# Designing a minibinder for an Arc-like DNA binding domain-containing protein

The starting design is a 94-residue minibinder of two helices joined by a loop. Both lie along a long helix of the target, an Arc-like DNA binding domain-containing protein from Pseudomonadota, covering a hydrophobic stripe edged with charged residues. All structures and binding outcomes here come from computation, not experiment.

Target sequence: MARNDPQMNLRIPVTLKEQIEDAAAENDRSLTAEVVKRLQQTFTEKNNSPLLLSAENQLQTLTEQIELLSKRVDALTTQISRKK

Starting binder sequence: SSKIEKIEELAKEFRKEFKKEVKILLKNMEELKKAIREFRRNRRRRKKRKGPGEDDKEERYLQKKFKRIVRDHEKFQKKANDKMDKILKLAKEE

The two are predicted to dock like this:
């Protein structure tokens, strides 16, 4: 995967530019980073089927991680009892 | 020794609190999974949206709730692991 990002040249309304500049300053990031983050969010929100499918799969993974952690917590009491 | 018995009680209390938090997290995750499935079914079955922007609003709500659950899960994992490490350290010092 190439790490060199392509350049795009766009004309945007001045009020929108000012809004993005204000948001970037508020979020402590560059103008480019703010634009990229907001554009990525729209593609994520627009592609709800793939995003929501991915979210459902991720929720299942988190459930499995909690179950594994629960087994470790159960083993904790056994480990302490064996030291008796 | 009575110190190891006190550490055992601490571990049992931790496990009890841990189980309570797991129950809440699992409930929230299951509710979100069901909401996502319902949203996808409704979109597939309907050729028209209920109204302008209503699907977008529900999508944003679901995405926001998902991000919150991921964050809560990360905090919970760290908190639980840190507590277990502390309890095990106390048991080793015995």
């Amino acid at each position: 995967m190439a790490r060199n990002d392509p350049q795009m040249n766009l004309r945007i309304p001045v009020t929108l530019k000012e809004q993005i500049e204000d948001a970037a300053a508020e979020n402590d990031r560059s103008l480019t980073a703010e634009v990229v983050k907001r554009l990525q969010q729209t593609f994520t929100e627009k592609n709800n089927s793939p995003l929501l499918l991915s979210a459902e799969n991720q929720l299942q993974t988190l459930t499995e991680q909690i179950e594994l952690l629960s087994k470790r917590v159960d083993a904790l009491t056994t480990q302490i009892s064996r030291k008796k | 020794s009575s110190k190891i018995e006190k550490i055992e009680e601490l571990a049992k209390e931790f496990r009890k609190e841990f189980k309570k938090e797991v129950k809440i997290l699992l409930k929230n995750m299951e509710e979100l999974k069901k909401a996502i499935r319902e949203f996808r079914r409704n979109r597939r079955r309907r050729k028209k949206r209920k109204g302008p922007g209503e699907d977008d609003k529900e999508e944003r709500y679901l995405q926001k709730k998902f991000k919150r659950i991921v964050r809560d899960h990360e905090k919970f994992q760290k908190k639980a692991n840190d507590k277990m490490d502390k309890i095990l350290k106390l048991a080793k010092e015995e």

Every replacement is in the binder. Each variant is compared with the baseline, the best design so far, and its replacements are carried forward only if predicted binding improves.

1. True or false: with E8D and M29I, the binder is predicted to bind less well than the starting design. False; it is predicted to bind better and becomes the baseline. In the first helix, Glu8 packs on target Ile80 and hydrogen-bonds to Ser81. The shorter Asp8 keeps both contacts and adds a salt bridge to target Lys84. Branched Ile29 holds target Leu59 but gives up methionine's contact with Leu62. The new charge pair may help, although other contacts also shift and neither replacement is tested alone.

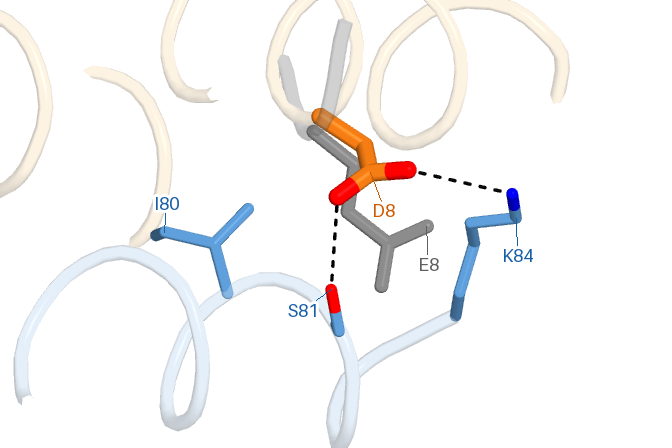
E8D near target Ile80, Ser81 and Lys84, with the old binder laid onto the new pose, the old side chain gray, the new one orange and target residues blue. Dashes in these pictures mark polar contacts in a single prediction; some don't hold up in repeat predictions, and the text doesn't count them.

2. Might the V22A, Q63L and A91S variant be expected to bind more poorly? No; it should bind better, and it becomes the baseline. In the second helix, Gln63 hydrogen-bonds to target Ser49 and packs on Leu52. Leu63 trades that bond for packing against both target Leu51 and Leu52. Ala22 largely loses valine's contact with target Ile66, while Ser91 keeps alanine's backbone hydrogen bond to target Lys83. A leucine among leucines is a plausible source of the gain, but the three effects cannot be separated.

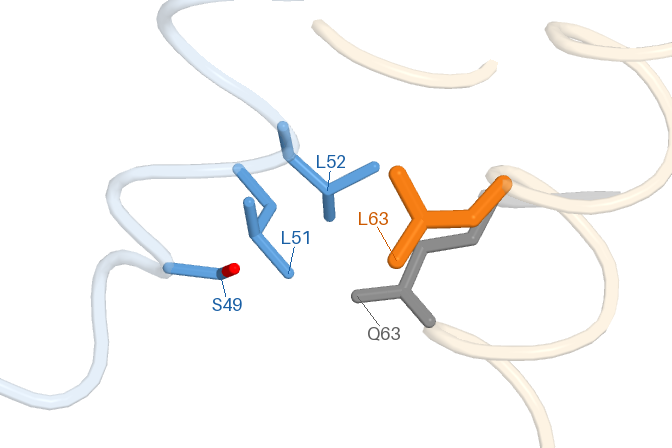
Q63L beside target Ser49, Leu51 and Leu52.

3. If R44A and G51S were adopted, would they be worth keeping? Not especially; predicted binding barely changes. Position 44 in the first helix and position 51 in the loop make no lasting target contact before or after, which probably explains the tie.

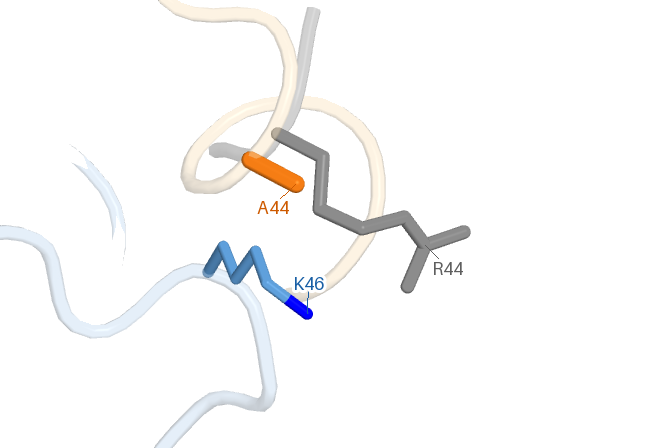
R44A with target Lys46.

4. Would dropping the Q77T and K92D variant mean missing a better binder? No, it is predicted to bind about the same. In the second helix, Gln77 only grazes the target, whereas Thr77 packs on target Leu69. Lys92 has no steady partner, but Asp92 forms a salt bridge with target Lys83. Even chemically sensible new contacts need not bring a gain.

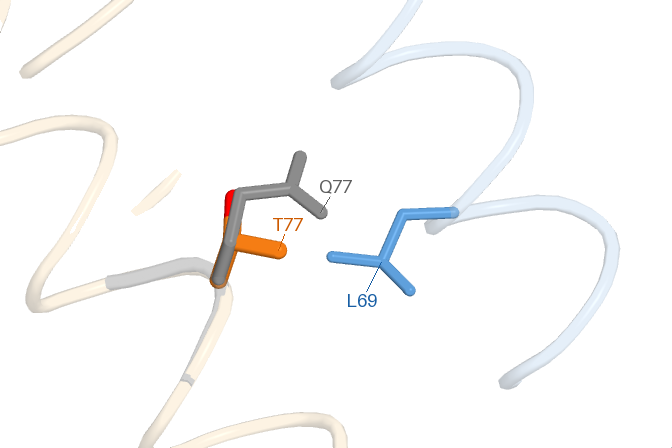
Q77T beside target Leu69, with the old binder laid onto the new pose.

5. Are R37K and R44A bad news for binding? No, the prediction is neutral. Lys37 rests against target Glu56 without arginine's salt bridge, and the previously unengaged position 44 just brushes target Asn47. Binder Arg40 also pairs with Glu56, perhaps making the lost bridge dispensable.

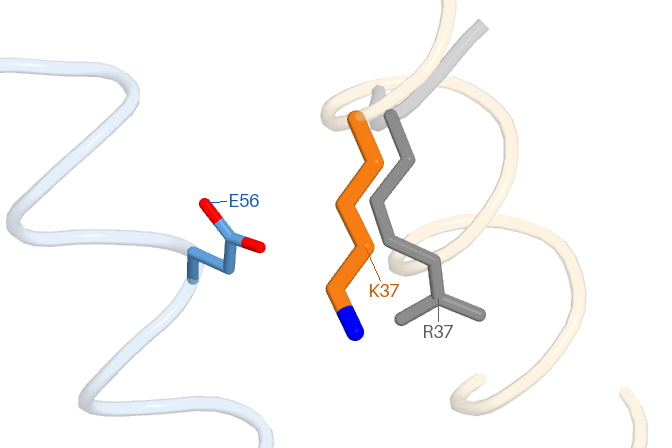
R37K beside target Glu56.

6. True or false: I4M and L88Q leave predicted binding below the baseline. False; it holds level. Near the binder's N-terminus, Ile4 packs on target Lys83 and Lys84, while Met4 touches only Lys83. Gln88 packs on target Leu76 as leucine does, suggesting that this position can accept a polar side chain.

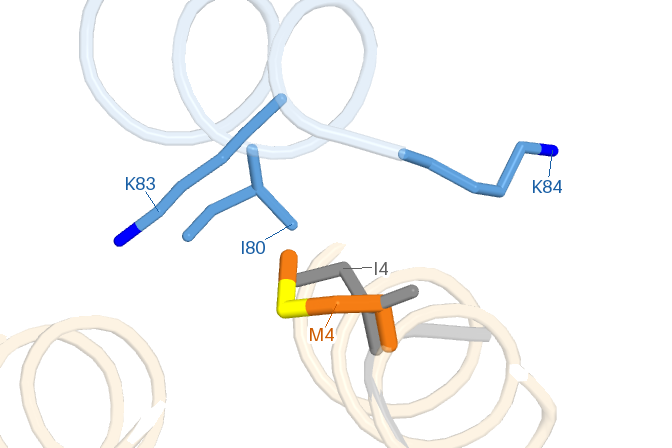
I4M with target Ile80, Lys83 and Lys84.

7. Should poorer binding be expected from I4M, K19H and R37K? No; binding should be similar. Lys19, in the first helix, hydrogen-bonds to target Ser70 and forms a salt bridge with Asp74; His19 offers only a hydrogen bond to Asp74. Met4 again loses target Lys84, and Lys37 loses the bridge to target Glu56. These charge pairs appear individually unnecessary, perhaps because each acid has another binder arginine nearby.

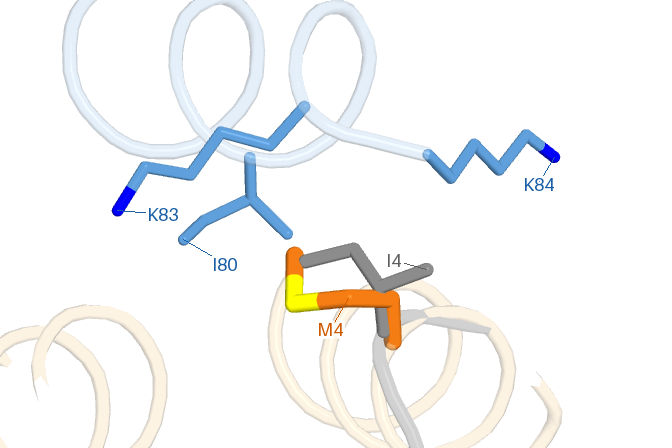
I4M near target Ile80, Lys83 and Lys84.

8. Would R15Q, K33A and K89R be worth adopting? Not particularly; modelled binding hardly moves. Gln15 preserves arginine's packing on target Val73 and Thr77, with a hydrogen bond replacing the salt bridge to Asp74. Ala33 loses most of lysine's contact with target Leu59, and position 89 remains unengaged. Binder Arg37 also loses its bridge to target Glu56, without evident cost.

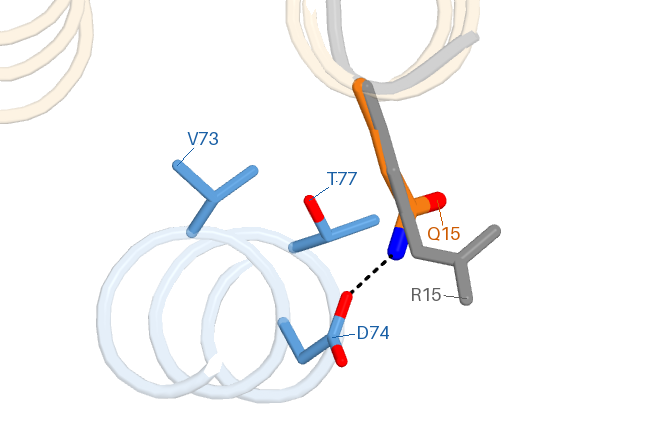
R15Q beside target Val73, Asp74 and Thr77.

9. Suppose the I4M, R43V and R49G variant is set aside: is a better binder overlooked? No, it is expected to match the baseline. Val43 gives up arginine's packing on target Asn47 and only skims Glu45. In the loop, Gly49 loses arginine's contact with target Phe43, while Met4 keeps target Lys83 but not Lys84. These outlying contacts seem to contribute little.

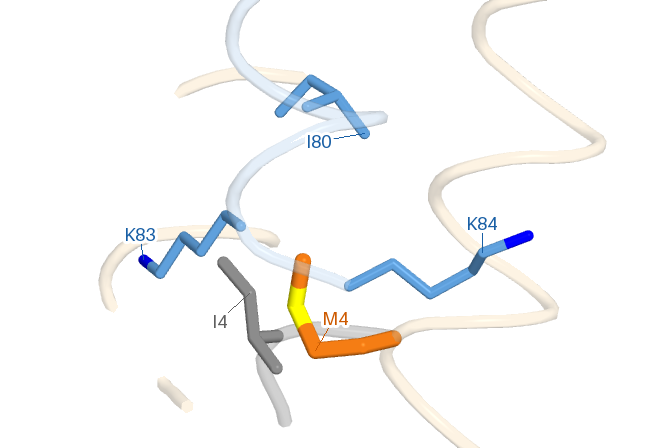
I4M alongside target Ile80, Lys83 and Lys84.

10. Do K19H and N81E spell trouble for binding? No, their predicted effect is neutral. His19 again swaps lysine's bonds with target Ser70 and Asp74 for a hydrogen bond to Asp74. In the second helix, Glu81 turns asparagine's hydrogen bond to target Arg72 into a salt bridge. The changes could offset each other, or both could be minor.

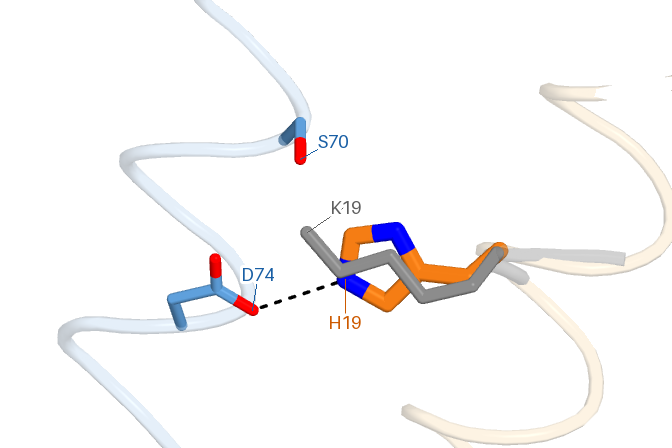
K19H beside target Ser70 and Asp74.

11. True or false: with K33L, R49L and I69Q, predicted binding falls short of the baseline. False; it is just as good. Leu33 keeps lysine's packing on target Leu59 and adds Glu56. Gln69 settles against target Leu59, which isoleucine only grazes, while Leu49 loses target Phe43. Extra packing around the already covered Leu59 brings no net benefit here.

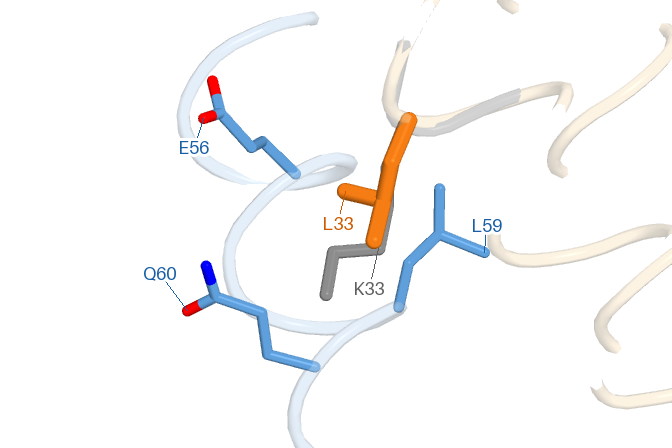
K33L with target Glu56, Leu59 and Gln60, the old binder laid onto the new pose.

12. Might R15E, K33N and I87V be expected to weaken binding? No; it should stay similar. Glu15 replaces arginine's salt bridge with a like charge near target Asp74, yet still packs on Val73 and Thr77. Asn33 keeps the contact with target Leu59, and Val87 that with Leu76. Tolerance of a charge reversal suggests that position 15 does not depend on its positive charge.

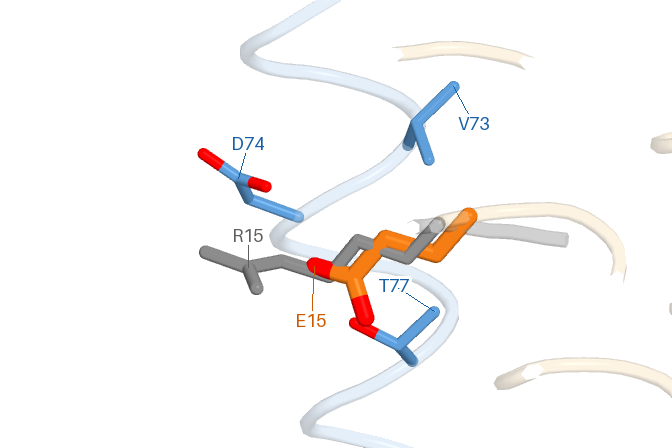
R15E beside target Val73, Asp74 and Thr77.

13. Is there a binding reason to keep R49I and F66V? Not really; the prediction barely changes. In the second helix, Phe66 spans target Ala55, Gln58 and Leu59. The smaller Val66 loses Gln58, but binder Val70 picks it up, perhaps compensating. Ile49 loses arginine's contact with target Phe43.

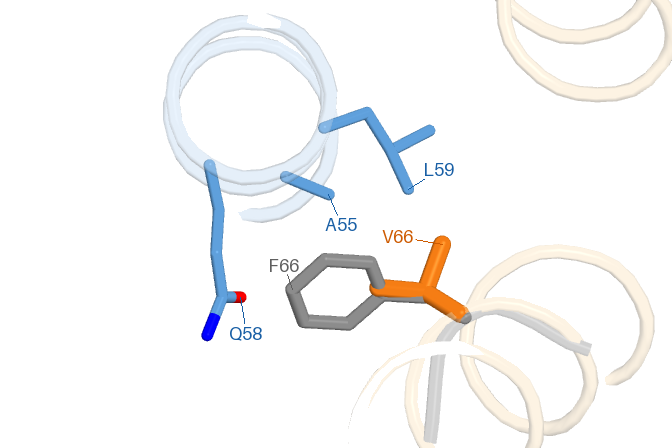
F66V with target Ala55, Gln58 and Leu59, the old binder laid onto the new pose.

14. Would leaving out F14Y, R40E and I87Y sacrifice a better binder? No, computed binding is about the same. Glu40 cannot keep arginine's salt bridge to target Glu56; it instead packs on Asn48 and hydrogen-bonds to the backbone of Ser49. Tyr14 retains phenylalanine's packing on target Val73, while Tyr87 loses most of isoleucine's hold on target Leu76. New partners may make up for the losses.

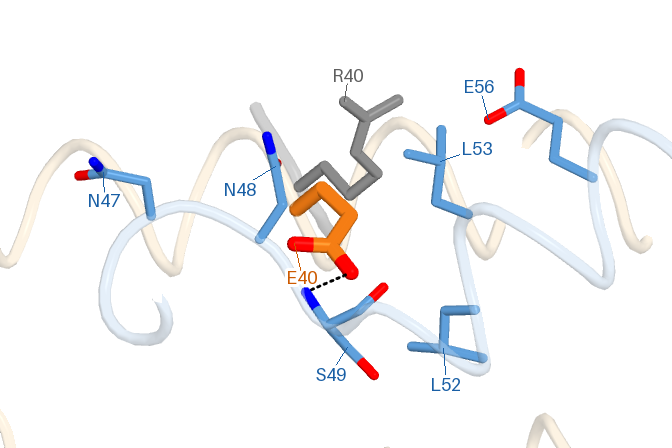
R40E among target Asn47, Asn48, Ser49, Leu52, Leu53 and Glu56.

15. Are I4M, R15Q and Q77S bad for binding? No, they are predicted to make little difference. Met4 drops target Lys84, and Gln15 again keeps arginine's packing while hydrogen-bonding to target Asp74. Ser77, like glutamine, makes only glancing contact, so there is probably little to lose there.

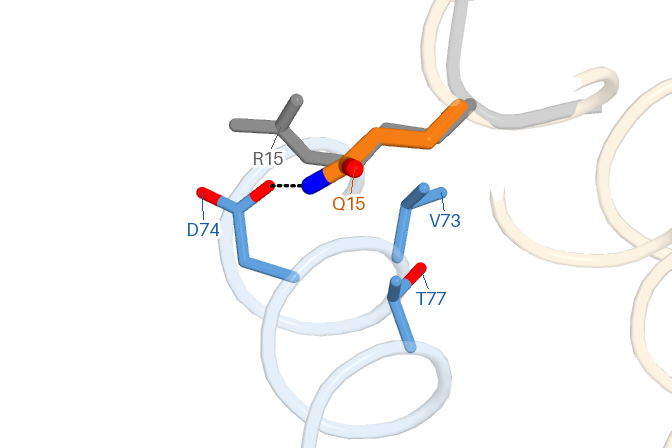
R15Q with target Val73, Asp74 and Thr77.

16. True or false: L25A and F66A lower predicted binding. False; it stays about level. Ala25 scarcely reaches target Ile66, where leucine packs, and Ala66 only brushes target Ala55, losing phenylalanine's Gln58 and Leu59 contacts. Binder Ile69 and Gln77 gain packing on target Leu59 and Leu69, respectively, but the contacts do not fully explain this tolerance.

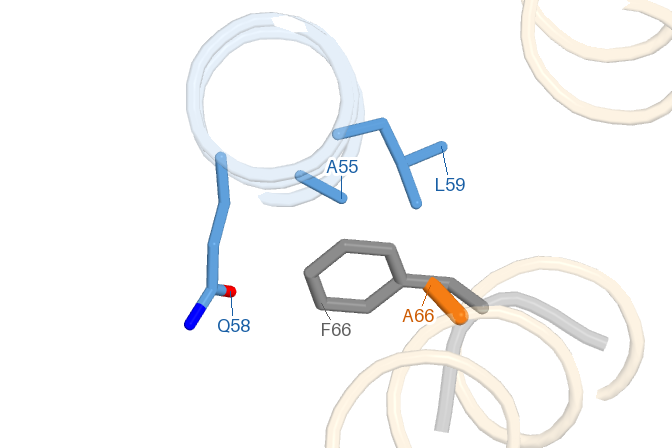
F66A beside target Ala55, Gln58 and Leu59.

17. Is the R40K, Q77V and L88I variant likely to bind more poorly? No; similar binding is expected. Lys40 preserves arginine's salt bridge to target Glu56 and adds packing on Asn48. Ile88 takes over leucine's contact with target Leu76, and Val77 remains marginal. The contacting positions keep their chemistry, which fits the result.

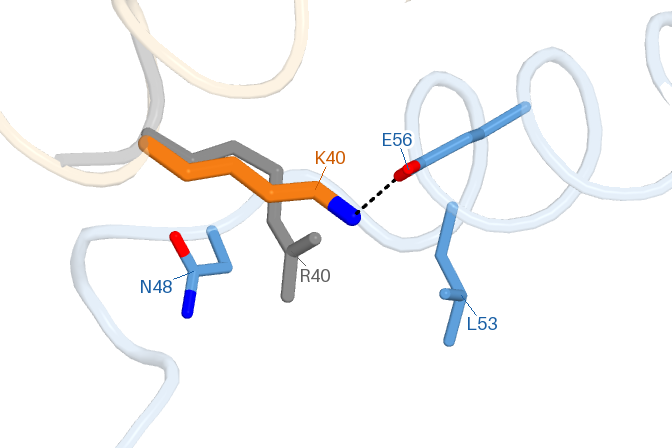
R40K with target Asn48, Leu53 and Glu56.

18. Would L26M and E30D earn their place? Not especially; predicted binding is nearly unchanged. In the first helix, Met26 keeps leucine's packing on target Ile66 but loses Thr63. Neither acid at position 30 steadily touches the target. A flexible hydrophobic side chain seems adequate at 26.

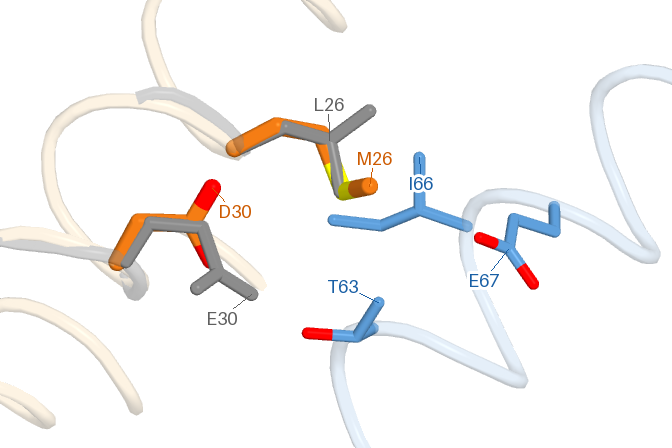
L26M and E30D near target Thr63, Ile66 and Glu67.

19. Would discarding R15Q, N81E and D85A mean missing an improvement? No, predicted binding is about equal. Gln15 exchanges a salt bridge for a hydrogen bond at target Asp74, while Glu81 does the reverse at target Arg72. Position 85 stays out of contact. Either kind of polar pairing appears serviceable.

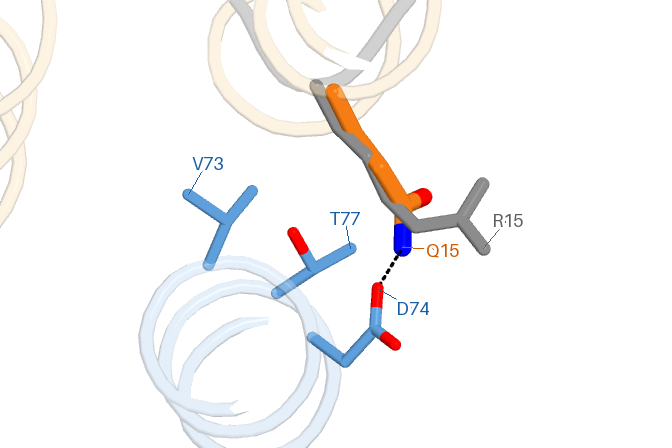
R15Q near target Val73, Asp74 and Thr77.

The best design is variant 2, carrying E8D, V22A, M29I, Q63L and A91S. It is predicted to bind far better than the starting design, and its interface is modelled with confidence.

Final binder sequence: SSKIEKIDELAKEFRKEFKKEAKILLKNIEELKKAIREFRRNRRRRKKRKGPGEDDKEERYLLKKFKRIVRDHEKFQKKANDKMDKILKLSKEE

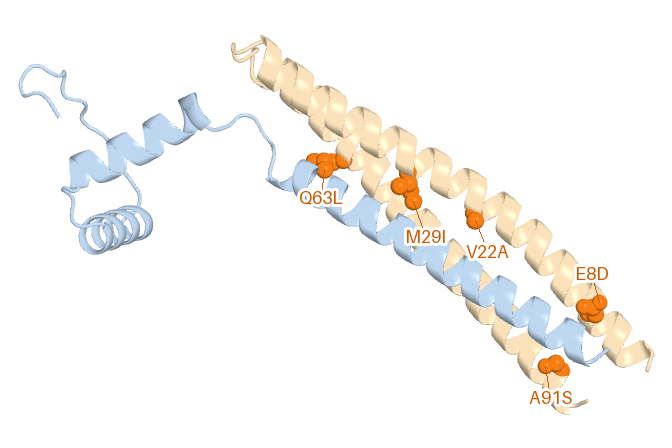
The whole final complex, with the target pale blue, the binder pale orange and side chains that differ from the start as orange spheres.

The predictions favor hydrophobic coverage along the target's long helix. Binder Ile36, Phe39, Leu62 and Leu63 surround target Leu52, with Leu63 also reaching Leu51. Binder Ile29, Leu32 and Phe66 cover target Leu59, and binder Leu25, Leu26, His73 and Phe76 meet target Ile66. Farther along, binder Phe14, Phe18, Met84, Ile87 and Leu88 cover target Leu69, Val73 and Leu76, while binder Ile7 meets target Ile80. Many of these positions are never varied, so their importance is inferred from contacts, and some, including 25 and 66, tolerate shrinking.

The predicted gains come with aspartate at binder position 8, facing target Lys84, and leucine at 63, although neither is isolated from its companion replacements. Along the edges, the best design sets basic side chains against target Glu56 and Asp74 and a polar one against Arg72, but individual pairings appear replaceable. No variant is predicted to bind clearly worse, so no side chain is shown to be forbidden. What the predictions do discourage is expecting gains from every added salt bridge, from the loop, or from positions that never reach the target.